The chemical problem at this site was a mixed surface: a helix offered a greasy strip of Leu68, Leu71 and Ile74, but Arg72 and several acids (Glu76, Glu78, Glu79, Asp88, Asp89) crowded round it. A binder had to bury oily side chains there without stranding polar or charged groups.

The target was the acyl carrier protein of Nocardioides glacieisoli, possibly one domain of it; such proteins carry growing acyl chains during fatty acid synthesis. The binder was a nanobody. No binding was measured for anything described here: structures and outcomes alike are computed predictions. Numbering runs sequentially along each chain.

Target sequence: MRPSLTTAGAVPGARLDSALGRDQKSPARKGTSPMDEFLQFVAEIFEVDVSAISPDTRYGEIPEWDSLMHLRLIGEIEERYEVELPLDDASDIQTLRDFYALTQA
Starting nanobody sequence: QVQLQESGGGLVQAGGSLRLSCAASGTTFRIPVMGWYRQAPGKEREFVATISDGGLTLYADSVKGRFTISRDNAKNTVYLQMNSLKPEDTAVYYCAVLEKGYGYTPYWGQGTQVTVSS

The two are predicted to dock like this:
């Protein structure tokens, strides 16, 4: 019984940082593209620093993106972007850029 | 807590077939993902197949065309039909699920032995 790899000591309440509560209404969004926002969202799901991923990151390339996470990501992205991804087969998505492109259709 | 009950393993000759089942109980939450992994002696656990509650599937290359994953959402049960079995498929097969309640929680079964003899 191995749960998905979550950072040891990762506090579930870390989601309370809901970036929204940061006093610094971070103008860090200067220069932030929709792709950068997408990558930040995915990084939160993977529980990694966003620097660990890029649009070219591939399924299976990092341990956090395994087969269970692949199907979870489809569901999470559909919910976040309010879309139904037009997929017949989950293996048709191989990179984060592929995922992002499908949200734009 | 989700409890997983695997069944259907056993000994079979190469070229034969087996059907594994795994029933999930102990929850009223969604189980958006169910799947199968396997671990051969001396090797790391590896992915075999997963299926979403909407029927979207993913297979390891080594089993495509020979194995078929399916699920019965009313029974919270996932199946793995294994055809054209090879000695290389010998492993303990583990059921895995993701439950979606407040967050996503993975659960693993105890495993069922599949042995393929030549």
């Amino acid at each position: 019984m191995r749960p998905s790899l979550t950072t040891a000591g990762a506090v579930p309440g870390a989601r309370l940082d809901s970036a929204l509560g940061r006093d610094q209404k971070s103008p860090a969004r200067k220069g932030t593209s929709p792709m950068d926002e997408f990558l930040q969202f995915v990084a939160e799901i993977f529980e990694v620093d966003v620097s660990a991923i890029s649009p070219d990151t591939r399924y299976g390339e990092i341990p956090e993106w395994d087969s269970l996470m692949h199907l979870r990501l489809i569901g999470e992205i559909e919910e976040r972007y309010e879309v139904e991804l037009p997929l017949d087969d989950a293996s048709d998505i191989q990179t984060l850029r592929d995922f992002y492109a499908l949200t734009q259709a | 807590q989700v409890q997983l009950q695997e069944s259907g393993g056993g000994l079979v000759q190469a070229g034969g077939s087996l059907r594994l089942s795994c029933a999930a109980s102990g929850t009223t939450f969604r189980i958006p993902v169910m799947g199968w992994y396997r671990q051969a002696p001396g090797k790391e656990r590896e992915f075999v197949a997963t299926i979403s509650d909407g029927g979207l599937t993913l297979y390891a290359d080594s089993v495509k065309g020979r194995f078929t994953i399916s699920r019965d959402n009313a029974k919270n049960t996932v199946y793995l039909q294994m055809n054209s079995l090879k000695p290389e498929d010998t492993a303990v097969y583990y059921c895995a699920v993701l439950e979606k309640g407040y967050g996503y929680t993975p659960y693993w079964g105890q495993g069922t032995q599949v042995t393929v003899s030549s």

In the starting model, the second binding loop (CDR2) supplied Leu56 and Leu58, the third (CDR3) supplied Leu98 and Tyr104, and framework Tyr37 hydrogen-bonded to target Ser67. This was the first working design.

Trial 1 combined isoleucine in place of Val33 (CDR1) with valine in place of Leu58. Val33 had packed on target Leu68 and Leu71; Leu58 had covered Tyr59, Ser67, His70, Ala90 and Ser91. Probably, the pair left the binder holding the target far less tightly, so the working design stood. No reliable placement emerged for the variant. Valine's shorter side chain may have filled the Leu58 site poorly, though the pair hides each share.

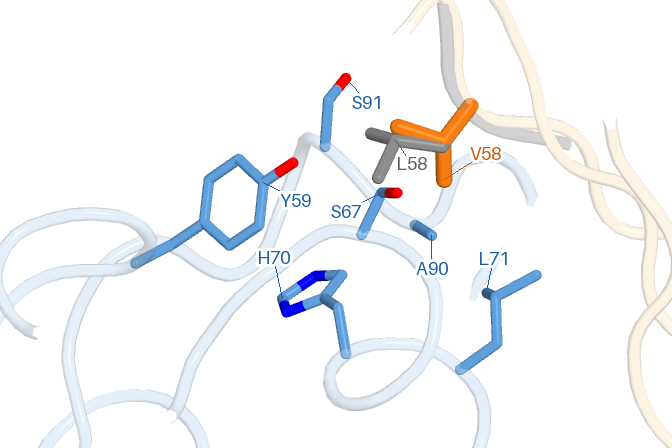
Close-up of valine (orange) in place of Leu58 (gray), laid onto the earlier design's pose, with target Tyr59, Ser67, His70, Leu71, Ala90 and Ser91 in blue. The close-ups each come from a single predicted structure, whose polar contacts are dashed; the text follows the consensus of the predictions, so the two can differ.

Trial 2 put asparagine in place of Leu58 and glutamate in place of Pro106, a CDR3 residue that had rested on target Pro3. Introduced into the working design, the pair was predicted to produce a large loss in binding, and it was dropped. Again the model found no dependable pose. A polar amide was probably a poor substitute for leucine's oily surface, but glutamate could have contributed.

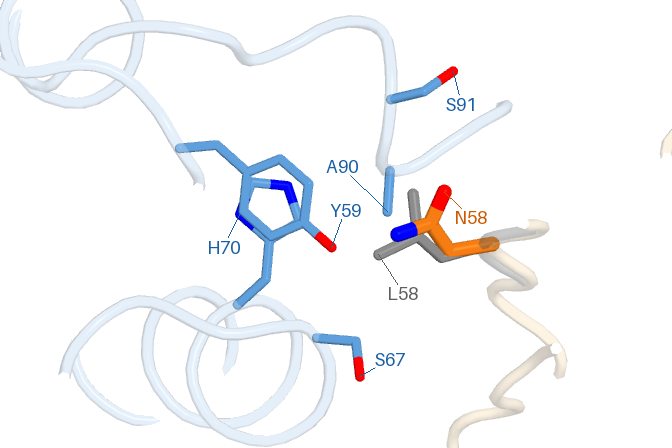
Close-up of asparagine in place of Leu58, laid onto the earlier design's pose, with target Tyr59, Ser67, His70, Ala90 and Ser91.

Trial 3 placed lysine at Leu56 and isoleucine at Leu58, both in CDR2. Leu56 had touched target Leu71, Ile74, Leu87, Asp88, Asp89 and Ala90; Leu58 had its contacts as before. The pair was worth a look, because it was predicted to impair binding, plainly though not drastically. The working design was unchanged. Neither new residue could be placed with confidence. Lysine's charge might have suited the two aspartates, but probably not the oily residues beside them.

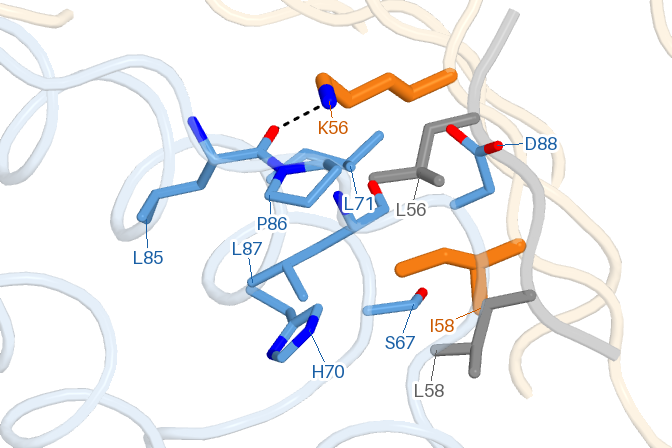
Close-up of lysine in place of Leu56 and isoleucine in place of Leu58, with target Ser67, His70, Leu71, Leu85, Pro86, Leu87 and Asp88.

Trial 4 tested a single substitution, phenylalanine in place of Tyr104, which had packed on target Arg72 and Glu76. So, variant versus working design: the variant was predicted to bind more weakly, and it was not kept. The pose shifted, leaving Phe104 merely grazing Phe46 and Met69. Tyr37 lost its hydrogen bond to Ser67, while Val33, Thr50 and Pro106 gained packing on Arg72 or Leu68. Only a hydroxyl had been removed, so that polar group probably mattered beside the charged pair.

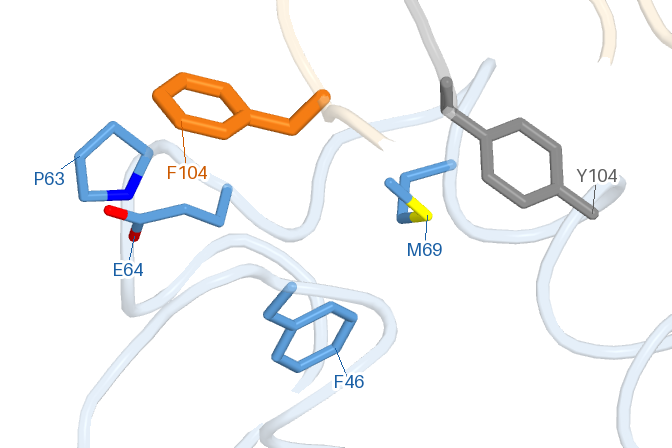
Close-up of phenylalanine in place of Tyr104, the old binder laid onto the new pose, with target Phe46, Pro63, Glu64 and Met69.

Trial 5 put alanine in place of Thr57, a CDR2 residue that had only brushed target Asp89 and Ala90. Probably, this single substitution left the binder gripping the target far less tightly; the working design stayed. No trustworthy pose was returned. Alanine lacks threonine's hydroxyl, but such slight starting contacts don't explain so large a predicted loss.

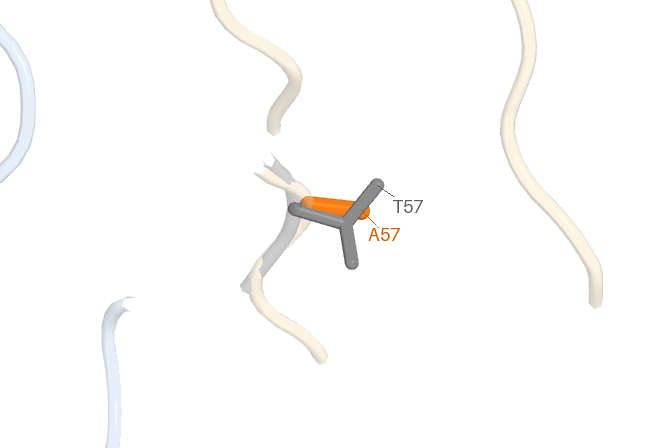
Close-up of alanine in place of Thr57, laid onto the earlier design's pose, with no target residue close enough to be drawn.

Trial 6 returned to asparagine in place of Leu58, this time alone, against the same broad patch from Tyr59 to Ser91. Introduced into the working design, it was predicted to produce a large loss in binding, and it was rejected. The model could not settle the complex. With Pro106 intact, asparagine alone was enough to do the harm, probably because its polar side chain suited the leucine site badly.

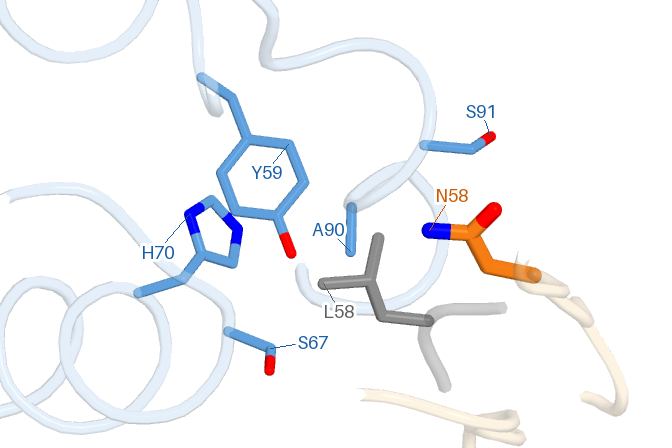
Close-up of asparagine in place of Leu58, with target Tyr59, Ser67, His70, Ala90 and Ser91.

Trial 7 put isoleucine in place of Leu56, which had spread over Leu71, Ile74, Leu87, Asp88, Asp89 and Ala90. The substitution was worth a look, because it was predicted to improve binding, and isoleucine was carried forward. Ile56 packed on fewer residues: Ile74, Leu87 and Ala90. Neighboring Thr57, however, gained hydrogen bonds to the backbone of Asp88, one from its own backbone and one from its side chain. Those bonds probably outweighed the lost packing.

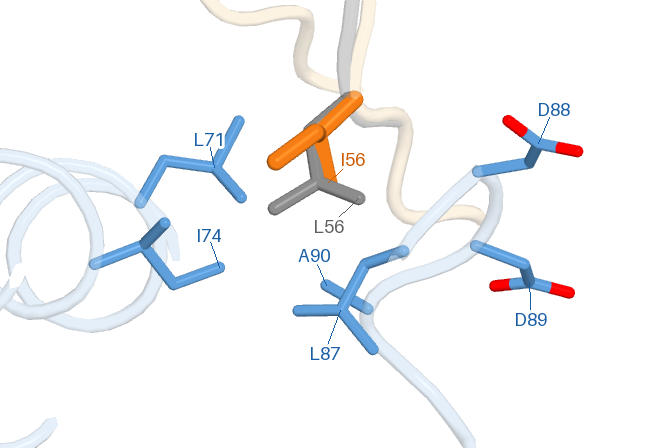
Close-up of isoleucine in place of Leu56, the old binder laid onto the new pose, with target Leu71, Ile74, Leu87, Asp88, Asp89 and Ala90.

Trial 8 joined aspartate in place of Gly54 (CDR2) to phenylalanine in place of Tyr104. Gly54 had no lasting contact with the target; Tyr104 packed on Arg72 and Glu76. So, variant versus working design: the variant was predicted to bind far more weakly, and both changes were discarded. No pose could be trusted. Losing the tyrosine hydroxyl probably hurt, as in trial 4; aspartate's share cannot be separated.

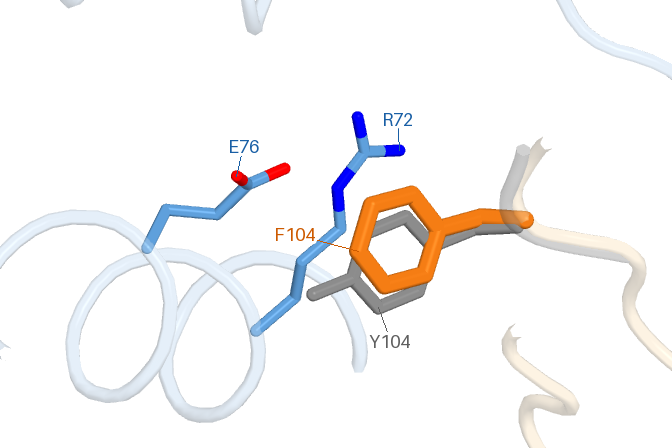
Close-up of phenylalanine in place of Tyr104, laid onto the earlier design's pose, with target Arg72 and Glu76.

Trial 9 combined tyrosine in place of Thr57 with aspartate in place of Pro106. Thr57 had backbone hydrogen bonds with Asp88 and Ala90, plus one from its side chain to the backbone of Asp88; Pro106 now had no steady contact. Probably, the pair left the binder holding the target far more tightly, and both substitutions joined the working design. Tyr57 kept the backbone bonds and packed on Asp88 and Asp89. The pose shifted: Ser52 and Leu58 gained packing on Leu71, while Thr50 lost it. Tyrosine's larger surface likely helped, though Asp106, still without steady contact, was not tested alone.

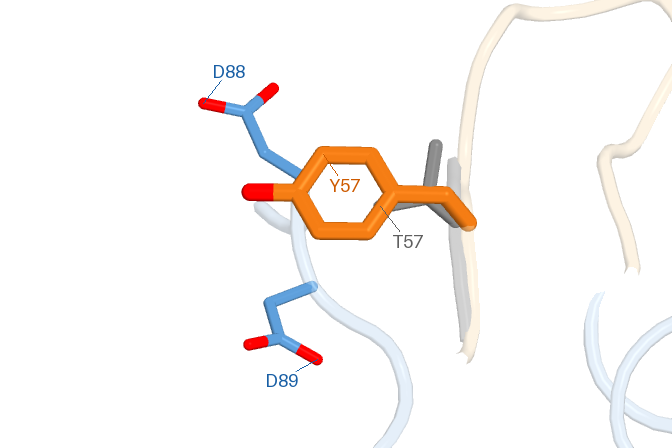
Close-up of tyrosine in place of Thr57, with target Asp88 and Asp89.

Trial 10 put methionine in place of Tyr57 and serine in place of Lys100, a CDR3 residue grazing Glu79. Introduced into the working design, the pair was predicted to produce a large loss in binding, and was not retained. Neither residue had a dependable position. Methionine lacks the aromatic ring and serine the positive charge; either absence could have contributed.

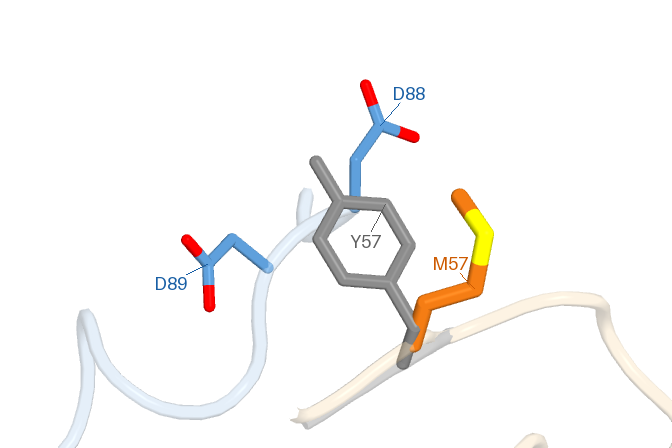
Close-up of methionine in place of Tyr57, laid onto the earlier design's pose, with target Asp88 and Asp89.

Trial 11 placed leucine at Ile51, which had brushed Leu71, and glutamate at Tyr104, which packed on Arg72 and Glu76. The pair was worth a look, because it was predicted to impair binding severely; the working design held. Leu51 made no steady contact and Glu104 only skimmed Arg72. The pose moved, costing Val33 its packing on Leu68, Ser52 on Leu71 and Leu58 on Tyr59. Glutamate's negative charge was probably unwelcome near Glu76.

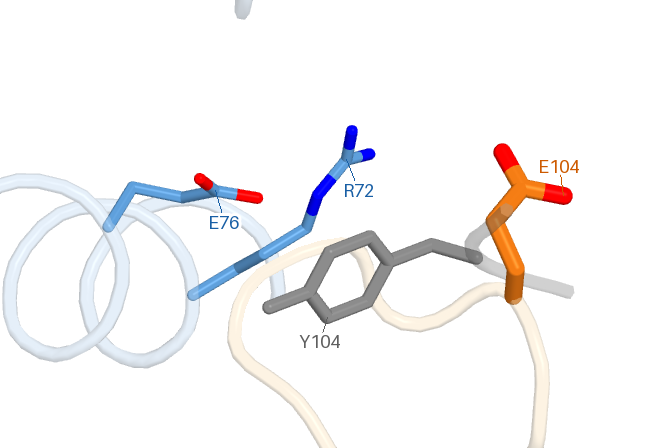
Close-up of glutamate in place of Tyr104, with target Arg72 and Glu76.

Trial 12 combined threonine in place of Ser52, which packed on Leu71, with leucine in place of Tyr57. So, variant versus working design: the variant was predicted to bind far more weakly, and it was set aside. Thr52 still packed on Leu71, and Leu57 kept the backbone hydrogen bonds but not the packing on Asp88 and Asp89. Leu58 also lost Tyr59. An oily side chain was probably a poor match for the two acids.

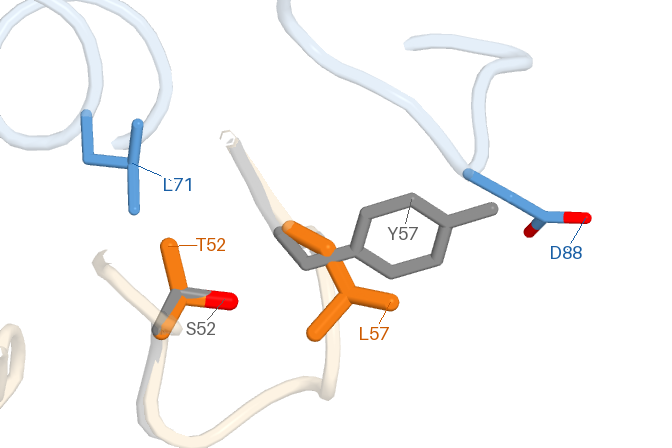
Close-up of leucine in place of Tyr57 and threonine in place of Ser52, the old binder laid onto the new pose, with target Leu71 and Asp88.

Trial 13 put tyrosine in place of Ser52 and threonine in place of Leu58, which now reached Leu71 as well as its original patch. Probably, the pair left the binder holding the target far less tightly, and neither change was adopted. No firm pose resulted. Threonine is smaller and more polar than leucine, which likely hurt; the bulk of Tyr52 may also have counted.

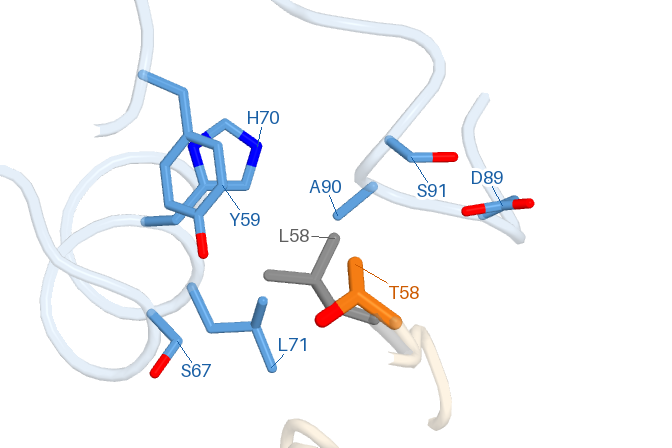
Close-up of threonine in place of Leu58, laid onto the earlier design's pose, with target Tyr59, Ser67, His70, Leu71, Asp89, Ala90 and Ser91.

Trial 14 placed serine at Tyr57 and phenylalanine at Tyr104. Introduced into the working design, the pair was predicted to produce a large loss in binding, and it was abandoned. Ser57 merely brushed Ala90, without the backbone hydrogen bonds; Phe104 kept Arg72 but not Glu76. In the shifted pose Thr50 gained Leu71, while Ser52 lost it and Leu58 lost Tyr59. Serine was probably too small to replace tyrosine's packing.

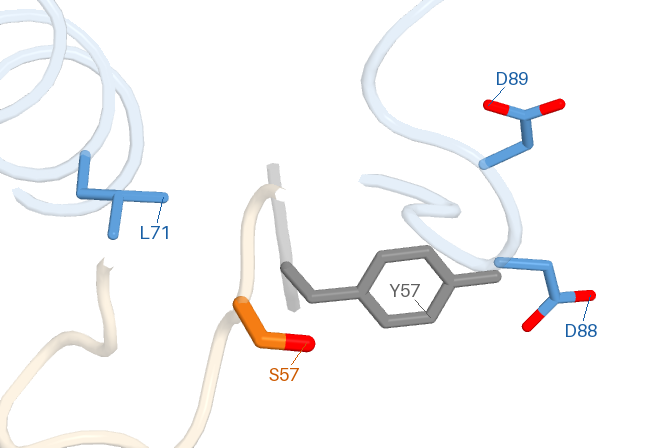
Close-up of serine in place of Tyr57, with target Leu71, Asp88 and Asp89.

Trial 15 combined isoleucine in place of Thr50 (CDR2), which had grazed Ser67, Leu68 and Leu71, with arginine in place of Thr105 (CDR3), which had no steady contact. The pair was worth a look, because it was predicted to improve binding, and both substitutions were carried forward. Ile50 packed firmly on those same three residues; Arg105 still had no steady contact. Val33 lost Leu68, Ser52 lost Leu71 and Leu58 lost Tyr59. Isoleucine's greater oily surface probably repaid those losses, but arginine's effect was not isolated.

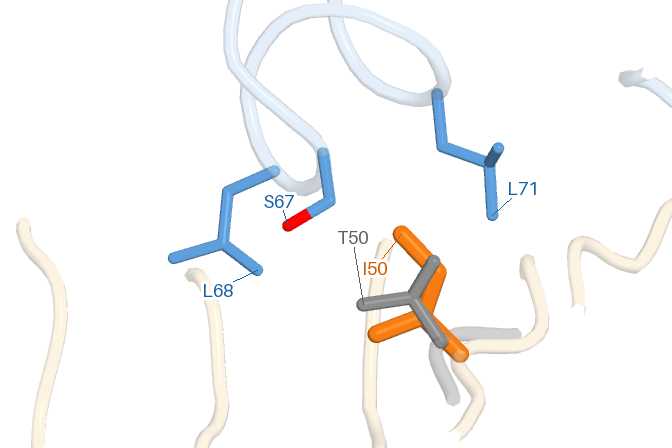
Close-up of isoleucine in place of Thr50, with target Ser67, Leu68 and Leu71.

Trial 16 put tryptophan in place of Tyr57 and aspartate in place of Tyr104. So, variant versus working design: the variant was predicted to bind far more weakly, and the working design remained. Yet Trp57 kept all of tyrosine's contacts, and Asp104 formed a salt bridge with Arg72. Binder Lys64 and Lys100 also gained salt bridges, with Asp89 and Glu76. Asp104 did sit near the like-charged Glu76, a possible cost, but the contacts don't really explain the size of the loss.

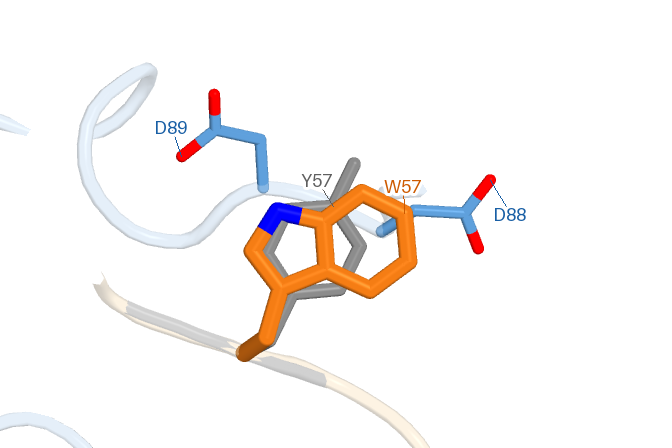
Close-up of tryptophan in place of Tyr57, the old binder laid onto the new pose, with target Asp88 and Asp89.

Trial 17 placed valine at both Tyr57 and Tyr104, the residues facing Asp88 with Asp89 and Arg72 with Glu76. Probably, the double substitution left the binder holding the target far less tightly, and it went no further. No convincing pose was found. Valine is small and has neither ring nor hydroxyl, so it likely served these charged surroundings poorly.

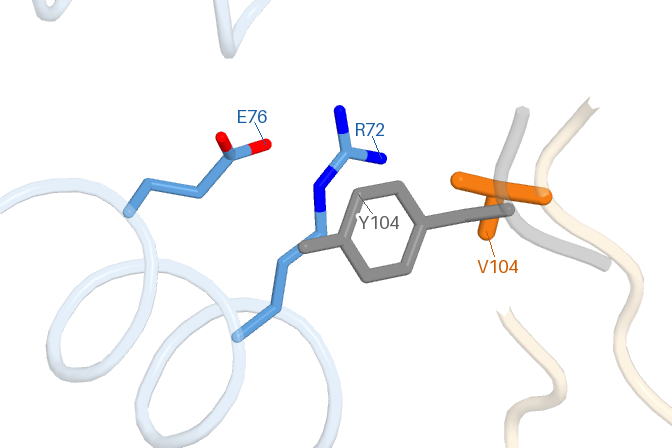
Close-up of valine in place of Tyr104, laid onto the earlier design's pose, with target Arg72 and Glu76.

Trial 18 put arginine in place of Tyr57 and histidine in place of Tyr104, against the same two charged patches. Introduced into the working design, the pair was predicted to produce a large loss in binding, and it was refused. The model gave no reliable placement. Arginine's charge should have suited Asp88 and Asp89, so attraction alone probably could not replace what tyrosine offered.

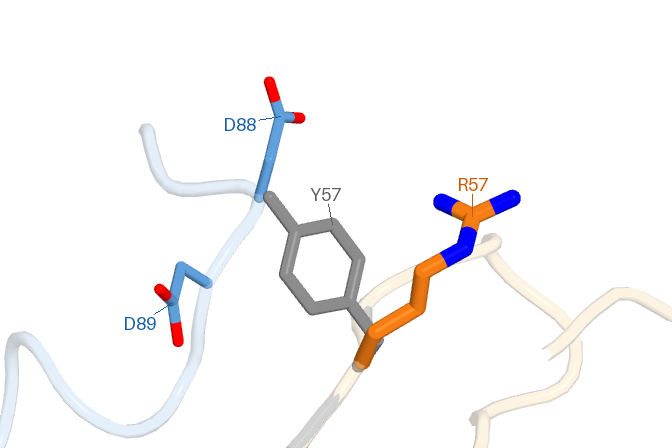
Close-up of arginine in place of Tyr57, laid onto the earlier design's pose, with target Asp88 and Asp89.

The best design overall was therefore the one from trial 15, carrying Ile50, Ile56, Tyr57, Arg105 and Asp106. It was predicted to bind far more tightly than the start, through a confidently modelled interface in which Lys100 also formed a salt bridge with Glu79.

Final nanobody sequence: QVQLQESGGGLVQAGGSLRLSCAASGTTFRIPVMGWYRQAPGKEREFVAIISDGGIYLYADSVKGRFTISRDNAKNTVYLQMNSLKPEDTAVYYCAVLEKGYGYRDYWGQGTQVTVSS

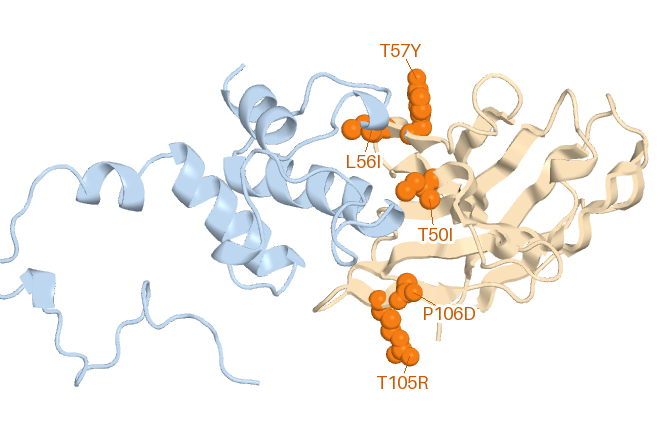
The whole final complex, with the target in pale blue, the binder in pale orange, and the side chains that differ from the start as orange spheres.

For this target, the predictions favor an oily CDR2 core. Leucine at 58 is the firmest demand: asparagine failed even alone, and valine, isoleucine and threonine fared badly in pairs. Isoleucine at 56 beat leucine on its own, and isoleucine at 50 looks helpful, though it arrived with Arg105. At 57, tyrosine beside Asp88 and Asp89 is favored: it came in with Asp106, and every later replacement lost, each alongside a second change. At 104, tyrosine is again the choice near Arg72 and Glu76; phenylalanine alone weakened predicted binding, and acidic, small or histidine replacements failed in company. Lys100 is worth keeping for Glu79, on thinner evidence. What to avoid is a polar side chain at 58, a trimmed one at 57, and the assumption that an added salt bridge will pay for a lost tyrosine.